User: What surface does this minibinder cover on holo-ACP synthase from Balneatrix alpica?

Target: MIIGIGTDLVEIARIEAVLTRTANRFARKILADAEWALFEQSSQPAAWLAKRWAAKEACAKALGTGVAQGISLTHMQVFNDELGAPYLQLVDRAMEIAQSKGINQWHLSLADEQAYALAFVVMSRNPSVQAQS

Starting binder: SKKIRKALDKIEKAMKKIGKLLDKKDPPDLDPVEARFRKVAKMFRKLVKAMEEADLSPEIEKEFEKALFAMLKKFESLGKRLAKIAAKKMFQ

The two are predicted to dock like this:
């Protein structure tokens, strides 16, 4: 059963402007320590970060809270599998809220865009599947 | 269940309108199209909440979830089209 959905569409130039103005302070608020090495390896930091921002905003909307109620952007972490596909991990307060709603499965889709980052998150309660972490 | 079907139909109609605007050879200012896209996203969230709050039989719930999943895939494709066209307009 689908419990929540979220989408976010972010102009990459907006993220680039914030990075230029604030150096890495903005990125440090968005990224968990586990994500930081991936950011440092990126040849396109504004586009890379825009995708993560969009993914985390979409995730917060799918949880039904937005970035509120004790949820931090660092609680919603984005990684890539061996084939390069993005996936989402929830920790701390974000995981607590997901569990309280019976959410045990989620899917993340990121668009490969030049000017915009687009993210889709779908969260589900599936009794046949163990919770993701 | 009649309320949920009506909501699905409204969402499909709204997505078709976005698609028609994006199909124009020289598409208009994209700000109104992006606003429509964000409104459809809100409609999906409201629908999901309504489905959760409805006491649907398992058979009806599965039917609506299948329809919802199919429509979400179409909506994702529509968002990718919007982002692609927006990128092209930046370079014109």
């Amino acid at each position: 059963m689908i419990i929540g959905i979220g989408t976010d569409l972010v102009e990459i130039a907006r993220i680039e402007a914030v990075l230029t103005r604030t150096a890495n302070r903005f990125a440090r608020k968005i990224l968990a320590d586990a994500e930081w090495a991936l950011f440092e390896q990126s040849s396109q930091p504004a586009a890379w970060l825009a995708k993560r921002w969009a993914a985390k905003e979409a995730c917060a909307k799918a949880l039904g809270t937005g970035v509120a109620q004790g949820i931090s952007l660092t609680h919603m972490q984005v990684f890539n599998d061996e084939l390069g596909a993005p996936y989402l991990q929830l920790v701390d307060r974000a995981m607590e809220i997901a569990q309280s709603k019976g959410i045990n499965q989620w899917h993340l889709s990121l668009a490969d865009e030049q000017a915009y980052a687009l993210a889709f998150v779908v969260m589900s309660r599936n009794p046949s599947v163990q919770a993701q972490s | 269940s009649k309320k949920i079907r009506k909501a699905l139909d409204k969402i499909e109609k709204a997505m078709k309108k976005i698609g028609k605007l994006l199909d124009k050879k020289d598409p208009p200012d994209l700000d109104p199209v992006e606003a429509r896209f964000r409104k459809v996203a809100k409609m999906f969230r409201k629908l999901v909440k309504a489905m959760e709050e409805a006491d649907l039989s398992p058979e009806i719930e599965k039917e609506f979830e299948k329809a919802l999943f199919a429509m979400l895939k179409k909506f994702e494709s529509l968002g990718k089209r919007l982002a692609k066209i927006a990128a092209k307009k930046m370079f014109q």

Advisor: It covers a largely nonpolar face of beta strands. The binder's second and third helices lie across target Ile2, Ile5, Leu9, Tyr116, Leu118 and Phe120, reaching the loop at Glu113. All structures and outcomes here are computed predictions, not laboratory measurements.

User: The first trial makes L72K and F75M in the binder. What happens?

Advisor: The pair is predicted to weaken binding, so the starting design stays. On the binder's third helix, Leu72 rests against target Ile5, and Phe75 against target Phe120. The mutant cannot be placed reliably, so its contacts are unknown. Putting a charge on a nonpolar patch and removing an aromatic ring could each be costly.

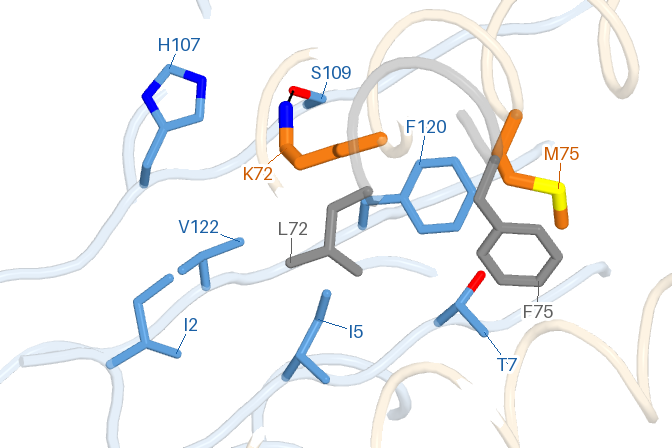
L72K and F75M near target Ile5 and Phe120, with old side chains gray, new ones orange and target residues blue. Only one of the repeated predictions is pictured each time, with dashes for its possible hydrogen bonds; only those that persist from model to model count as bonds in the text.

User: What about V48A, E65A, L68F and F75H?

Advisor: This design is less likely to bind, by the model, and is dropped. Binder Val48 originally touches target Ile2, Ile3 and Ile5, binder Leu68 meets target Ile2, and binder Glu65 hydrogen-bonds to the target backbone at Met1 and Ile2. No dependable pose emerges afterward. Alanine's side chain cannot make those bonds, and histidine is a more polar partner for target Phe120, but no single cause is isolated.

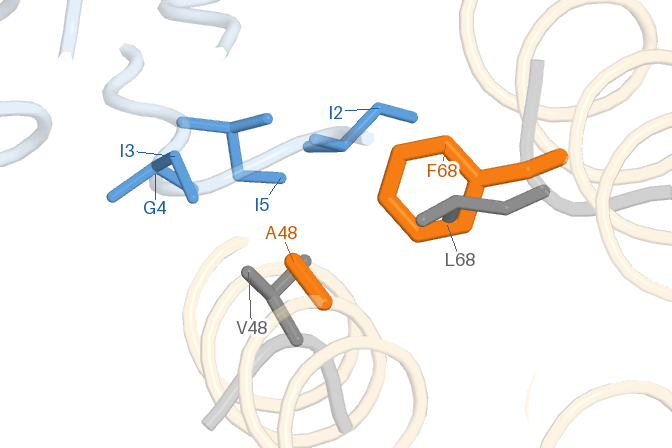
V48A and L68F beside target Ile2, Ile3 and Ile5.

User: How do R45V and L68M fare?

Advisor: They are predicted to weaken binding and are not kept. Arg45, on the binder's second helix, lies against target Ile5 and Lys61. Valine has less reach, and methionine may fit target Ile2 differently from leucine, though the mutant's placement is too uncertain to check either idea.

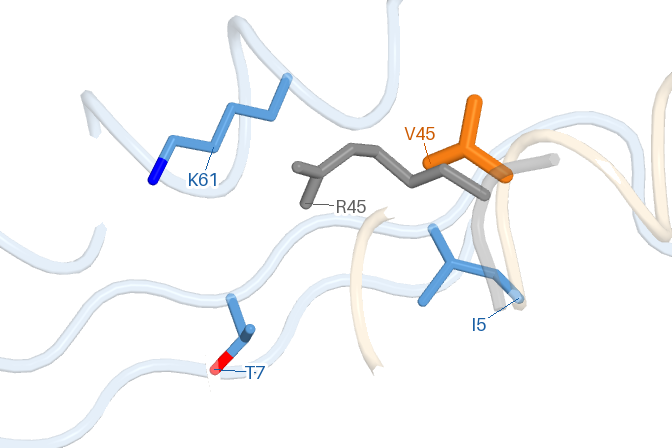
R45V with target Ile5, Thr7 and Lys61.

User: And E76K with A87T?

Advisor: Together they are predicted to strengthen binding greatly, giving the best design so far. On the binder's third helix, Glu76 hydrogen-bonds to target Ser109, whereas Lys76 lies against target Phe120. Binder Ala87 only grazes the target loop, but threonine adds a hydroxyl and bonds to the backbone of Gln114 and Ala115 there. Binder Arg38 also gains a salt bridge to target Asp8 and a hydrogen bond to the backbone of target Leu9. Either mutation could be responsible.

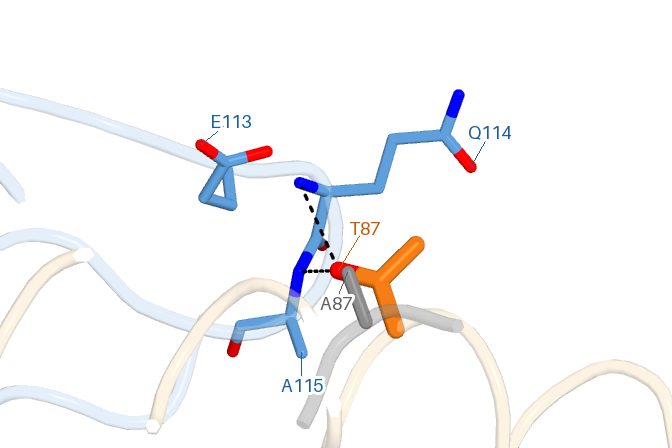
A87T beside target Glu113, Gln114 and Ala115.

User: From there, what do V48F, L68F, F75Y and F91L do?

Advisor: They make the design far less likely to bind, by the model, and are discarded. Binder Val48 and Leu68 both meet target Ile2 and Ile5, binder Phe75 meets target Thr7 and Phe120, and binder Phe91 touches target Gln114. Larger side chains may crowd the strands, although there is no trustworthy mutant complex to show it.

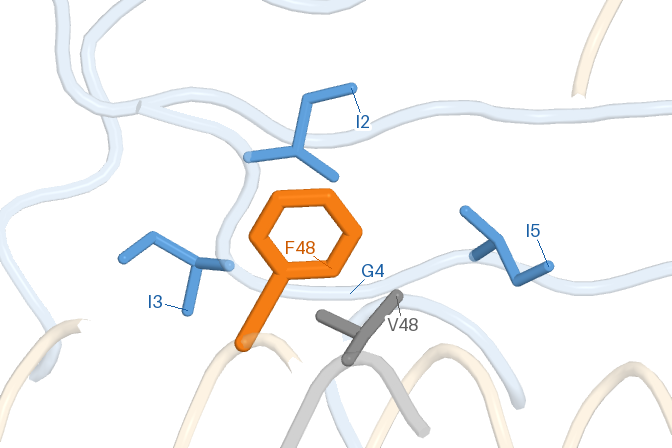
V48F near target Ile2, Ile3 and Ile5.

User: What comes of L30I and A83M?

Advisor: Binding is predicted to strengthen, and both carry forward. Binder Ala83 touches target Glu113, while the longer, flexible Met83 also reaches target Leu9, Ala111, Asp112, Tyr116, Ala117 and Leu118. Binder position 30 has no consistent contact before or after, so filling this patch is a plausible explanation, though untested alone. The gain comes despite binder Glu34 losing its hydrogen bond to target Tyr116.

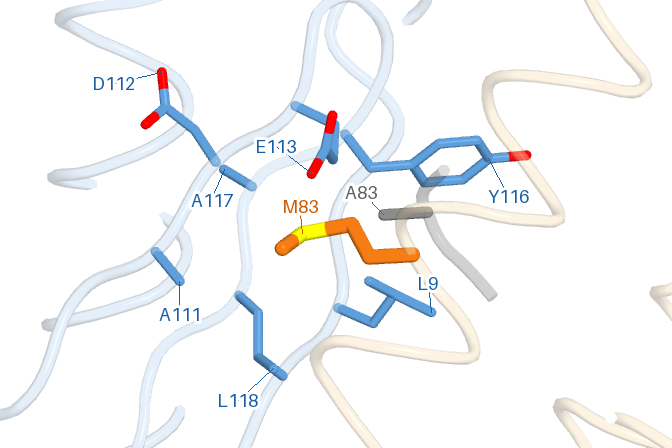
A83M among target Leu9, Ala111, Glu113, Tyr116 and Leu118.

User: What about D31K and F91N?

Advisor: By the model, this design is more likely to bind, and it becomes the best design so far. Binder Asp31 has no lasting partner, but Lys31 forms a salt bridge with target Glu11. Binder Asn91 hydrogen-bonds to target Gln114, which phenylalanine merely leans on. Both seem to suit the site's polar edge, and binder Glu34 regains its bond to target Tyr116.

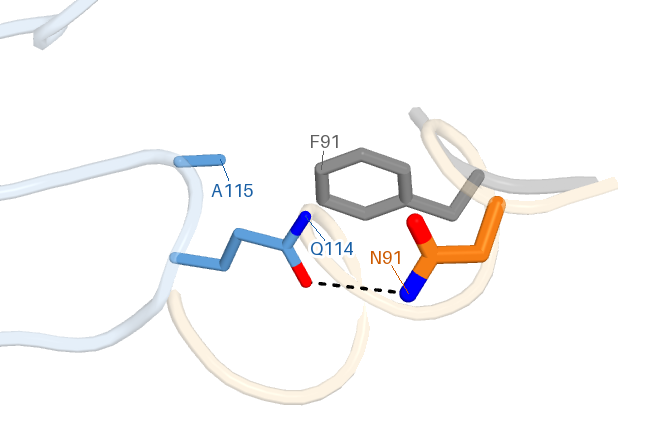
F91N beside target Gln114 and Ala115.

User: How does the trial with R38D and K80Q turn out?

Advisor: It is predicted to weaken binding, so neither mutation stays. Binder Arg38 pairs with target Asp8 and bonds to the backbone of target Leu9. Aspartate, shorter and negative, does neither, and the binder's links to target Glu11 and from its Glu34 to target Tyr116 also disappear. Binder position 80 only brushes target Ala111 and Leu118 either way, which suggests the arginine is the greater loss.

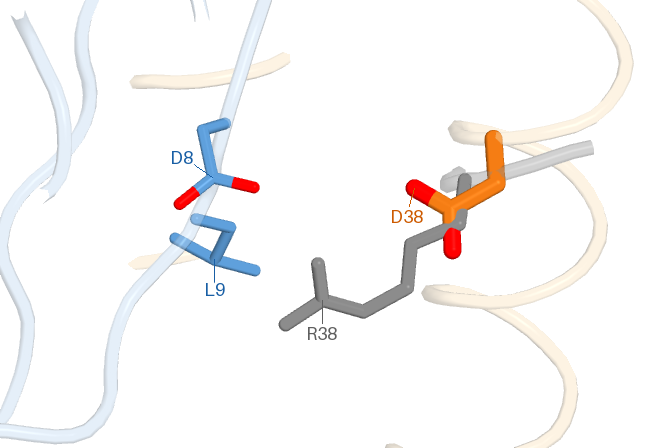
R38D near target Asp8 and Leu9.

User: And F44L with K73R?

Advisor: Predicted binding is about the same, and the best design so far stands. Binder Leu44 keeps phenylalanine's contact with target Ile5, so a ring seems unnecessary there. Binder position 73 makes no regular target contact as either lysine or arginine.

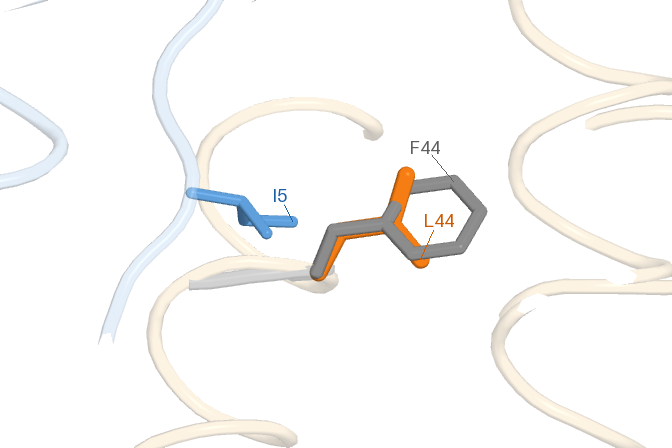
F44L beside target Ile5.

User: What happens with E65K, L68M, L82Q and M90Q?

Advisor: The set is predicted to weaken binding sharply and is left behind. Beforehand, binder Glu65 bonds to the backbone of target Ile2, which binder Leu68 also touches. Binder Leu82 covers target Leu9, and binder Met90 meets target Gln114 and Ala115. The mutant has no reliable placement. The charge reversal or the more polar glutamines could contribute, but their effects cannot be separated.

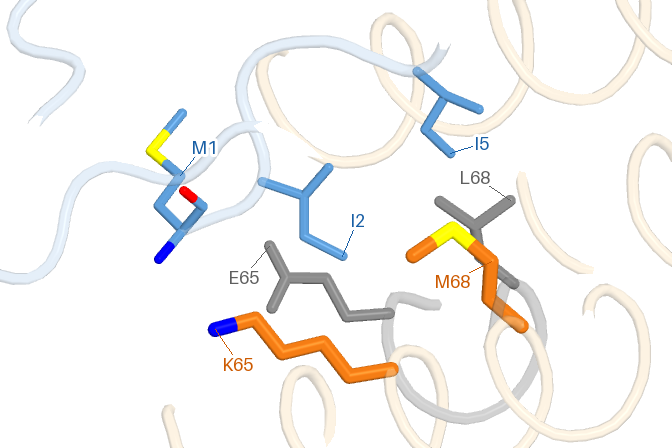
E65K and L68M near target Met1, Ile2 and Ile5.

User: What do E61R and L82M do?

Advisor: They leave the design about as likely to bind, by the model, and are not adopted. Binder position 61 touches target Met1 with either charge, and binder Met82 takes over leucine's nonpolar contact with target Leu9. Salt bridges to target Asp8 and Arg125 vanish without an evident net cost.

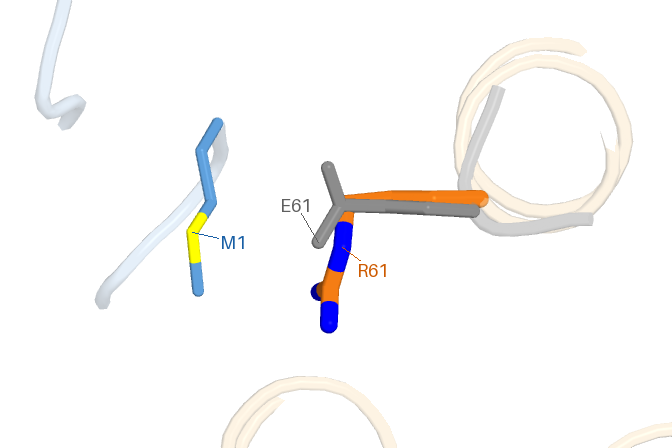
E61R beside target Met1.

User: How about I30L, V48M, L68P and F69Y?

Advisor: This version is far less likely to bind, by the model, and is dropped. Binder Met48 keeps target Ile2 but loses valine's contacts with target Ile3 and Ile5. Binder Pro68 loses hold of target Ile2, and proline may also distort the third helix. Binder Tyr69 still meets target Ile2, while binder position 30 gives up only a faint contact with target Tyr116.

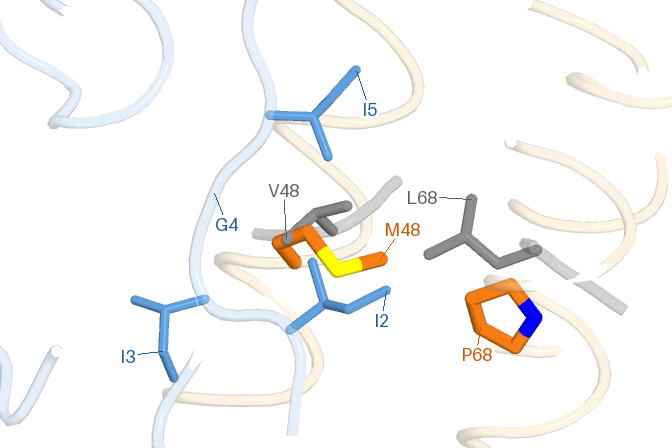
V48M and L68P with target Ile2, Ile3 and Ile5.

User: And R45L with F75W?

Advisor: A large weakening of binding is predicted, so neither is retained. Binder Leu45 loses arginine's contact with target Lys61 and scarcely reaches target Ile5. Binder Trp75 meets target Thr7 and Phe120 just as phenylalanine does, but binder Phe37 loses target Thr7. The bulkier ring may disturb its neighbors, though the contacts do not fully explain so large a drop.

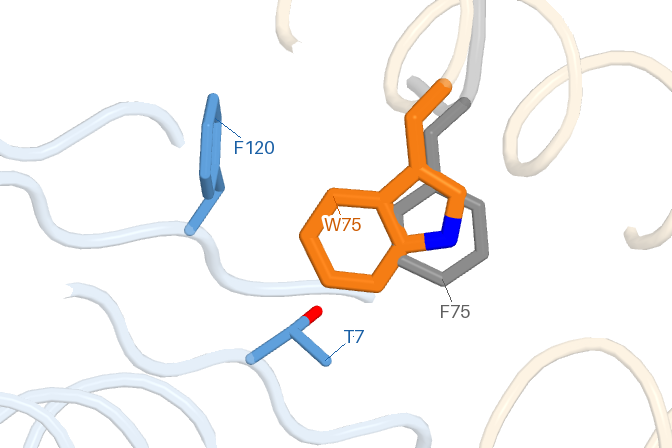
F75W near target Thr7 and Phe120.

User: What is the result of K76Y and K80F?

Advisor: The design becomes less likely to bind, by the model, so both lysines stay. Binder Tyr76 spreads over target Ser109, Leu118 and Phe120, and binder Phe80 firms up a light contact with target Ala111. However, the hydrogen bond that binder Lys76 now makes to target Ser109 is lost, as is the salt bridge to target Arg125. The extra packing may not repay those losses.

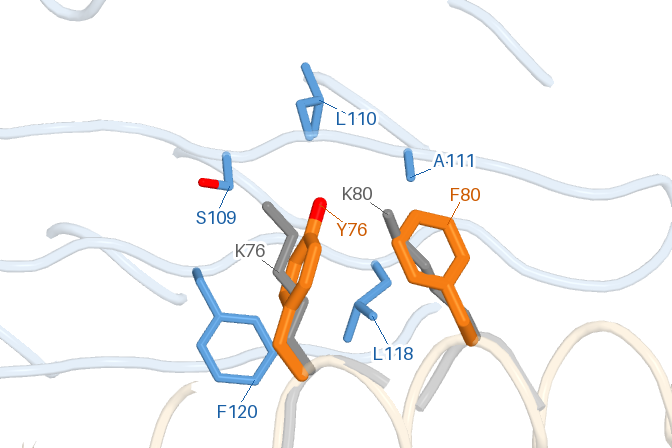
K76Y and K80F beside target Ser109, Ala111, Leu118 and Phe120.

User: What about L72W and M90V?

Advisor: Predicted binding hardly changes, and the pair is not kept. Binder Trp72 extends beyond leucine's contact with target Ile5 to target Phe120 and Val122. The shorter binder Val90 keeps target Ala115 but loses target Gln114, whose backbone bond to binder Thr87 also goes. Gains and losses may cancel.

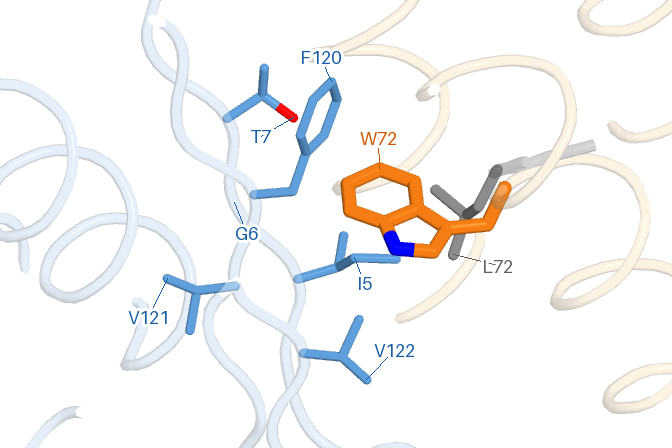
L72W among target Ile5, Phe120 and Val122.

User: How do R45A and M83I fare?

Advisor: By the model, the design is about equally likely to bind, so the best design so far remains. Binder Ile83 holds much of methionine's patch but misses target Leu9 and Ala117. Binder Ala45 only skims target Ile5, yet it removes a positive charge near target Lys61, which might offset the lost packing.

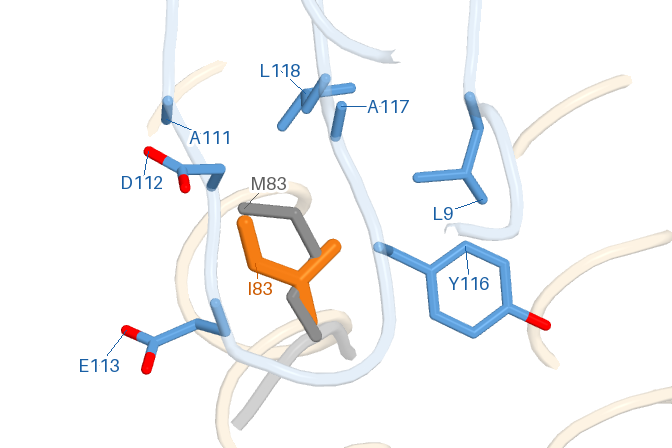
M83I with target Leu9, Ala111, Tyr116 and Leu118.

User: What happens with E52L, E61R, F69L and L82M?

Advisor: They are predicted to strengthen binding, and all are kept. Binder Glu52 touches target Met1 and pairs with target Arg125, whereas Leu52 makes a nonpolar contact with target Ile3. Binder Arg61, Leu69 and Met82 preserve contacts with target Met1, Ile2 and Leu9, respectively. Since E61R and L82M make little difference as a pair, the gain probably involves E52L, F69L or both.

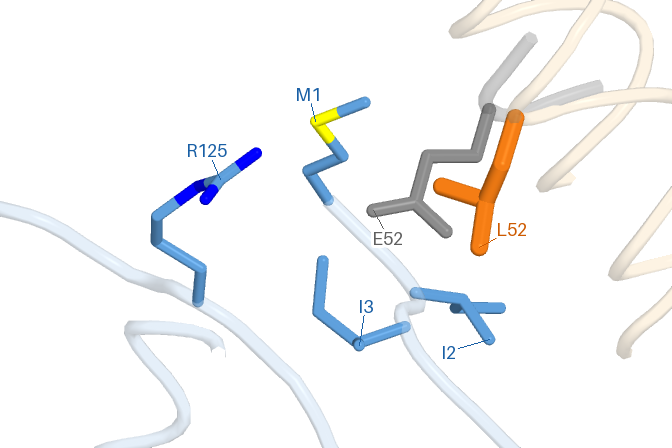
E52L near target Met1, Ile3 and Arg125.

User: And F44V with L69I?

Advisor: Binding is predicted to stay about level, and neither is carried forward. Binder Val44 still meets target Ile5, and binder Ile69 still meets target Ile2. Both positions seem to accept nonpolar side chains of different shapes.

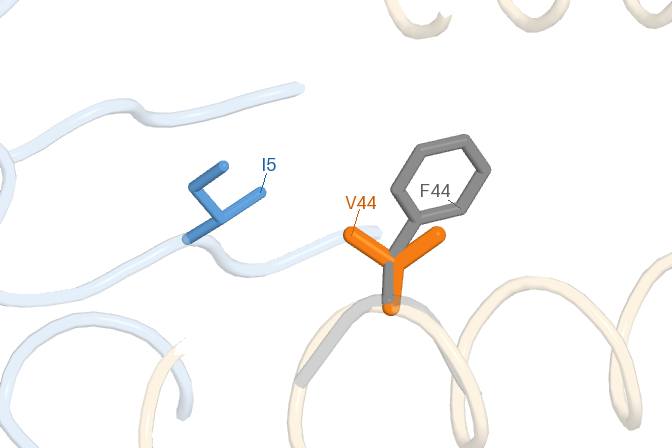
F44V beside target Ile5.

User: Which design is best overall?

Advisor: It is the one carrying L30I, D31K, E52L, E61R, F69L, E76K, L82M, A83M, A87T and F91N. By the model, it is far more likely to bind than the start, and its interface is predicted with confidence.

Final binder: SKKIRKALDKIEKAMKKIGKLLDKKDPPDIKPVEARFRKVAKMFRKLVKAMLEADLSPEIRKEFEKALLAMLKKFKSLGKRMMKIATKKMNQ

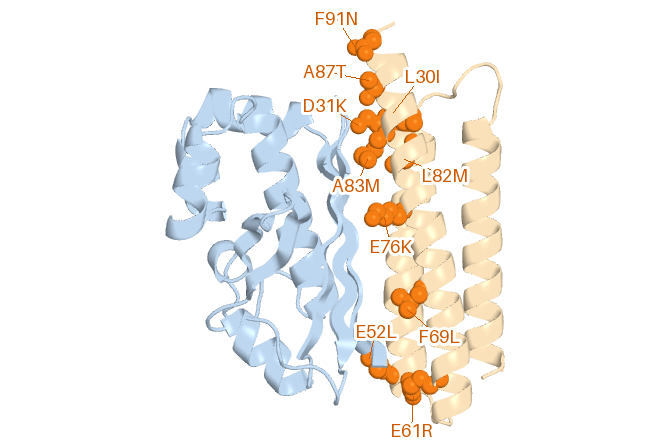
The whole final complex, with the target pale blue, the binder pale orange and side chains that differ from the start as orange spheres.

User: So what does this target want from a binder?

Advisor: The predictions favor a fitted nonpolar center. Binder Val48, Leu52 and Leu69 cover the target's Ile2, Ile3 and Ile5 patch, binder Phe75 meets target Phe120, and a sizable nonpolar residue such as binder Met83 fills the area by target Tyr116 and Leu118.

Around that center, they favor polar partners: binder Lys31 for target Glu11, binder Lys76 for target Ser109, and binder Thr87 and Asn91 for target Gln114. Binder Arg38 and Glu65 bond to the target backbone at Leu9 and Ile2.

They disfavor designs that replace binder Val48, Glu65, Leu68 or Phe75, put aspartate at 38, place aromatics at both 76 and 80, or introduce proline into the third helix. Because the mutations come in groups, each single-position preference remains an inference.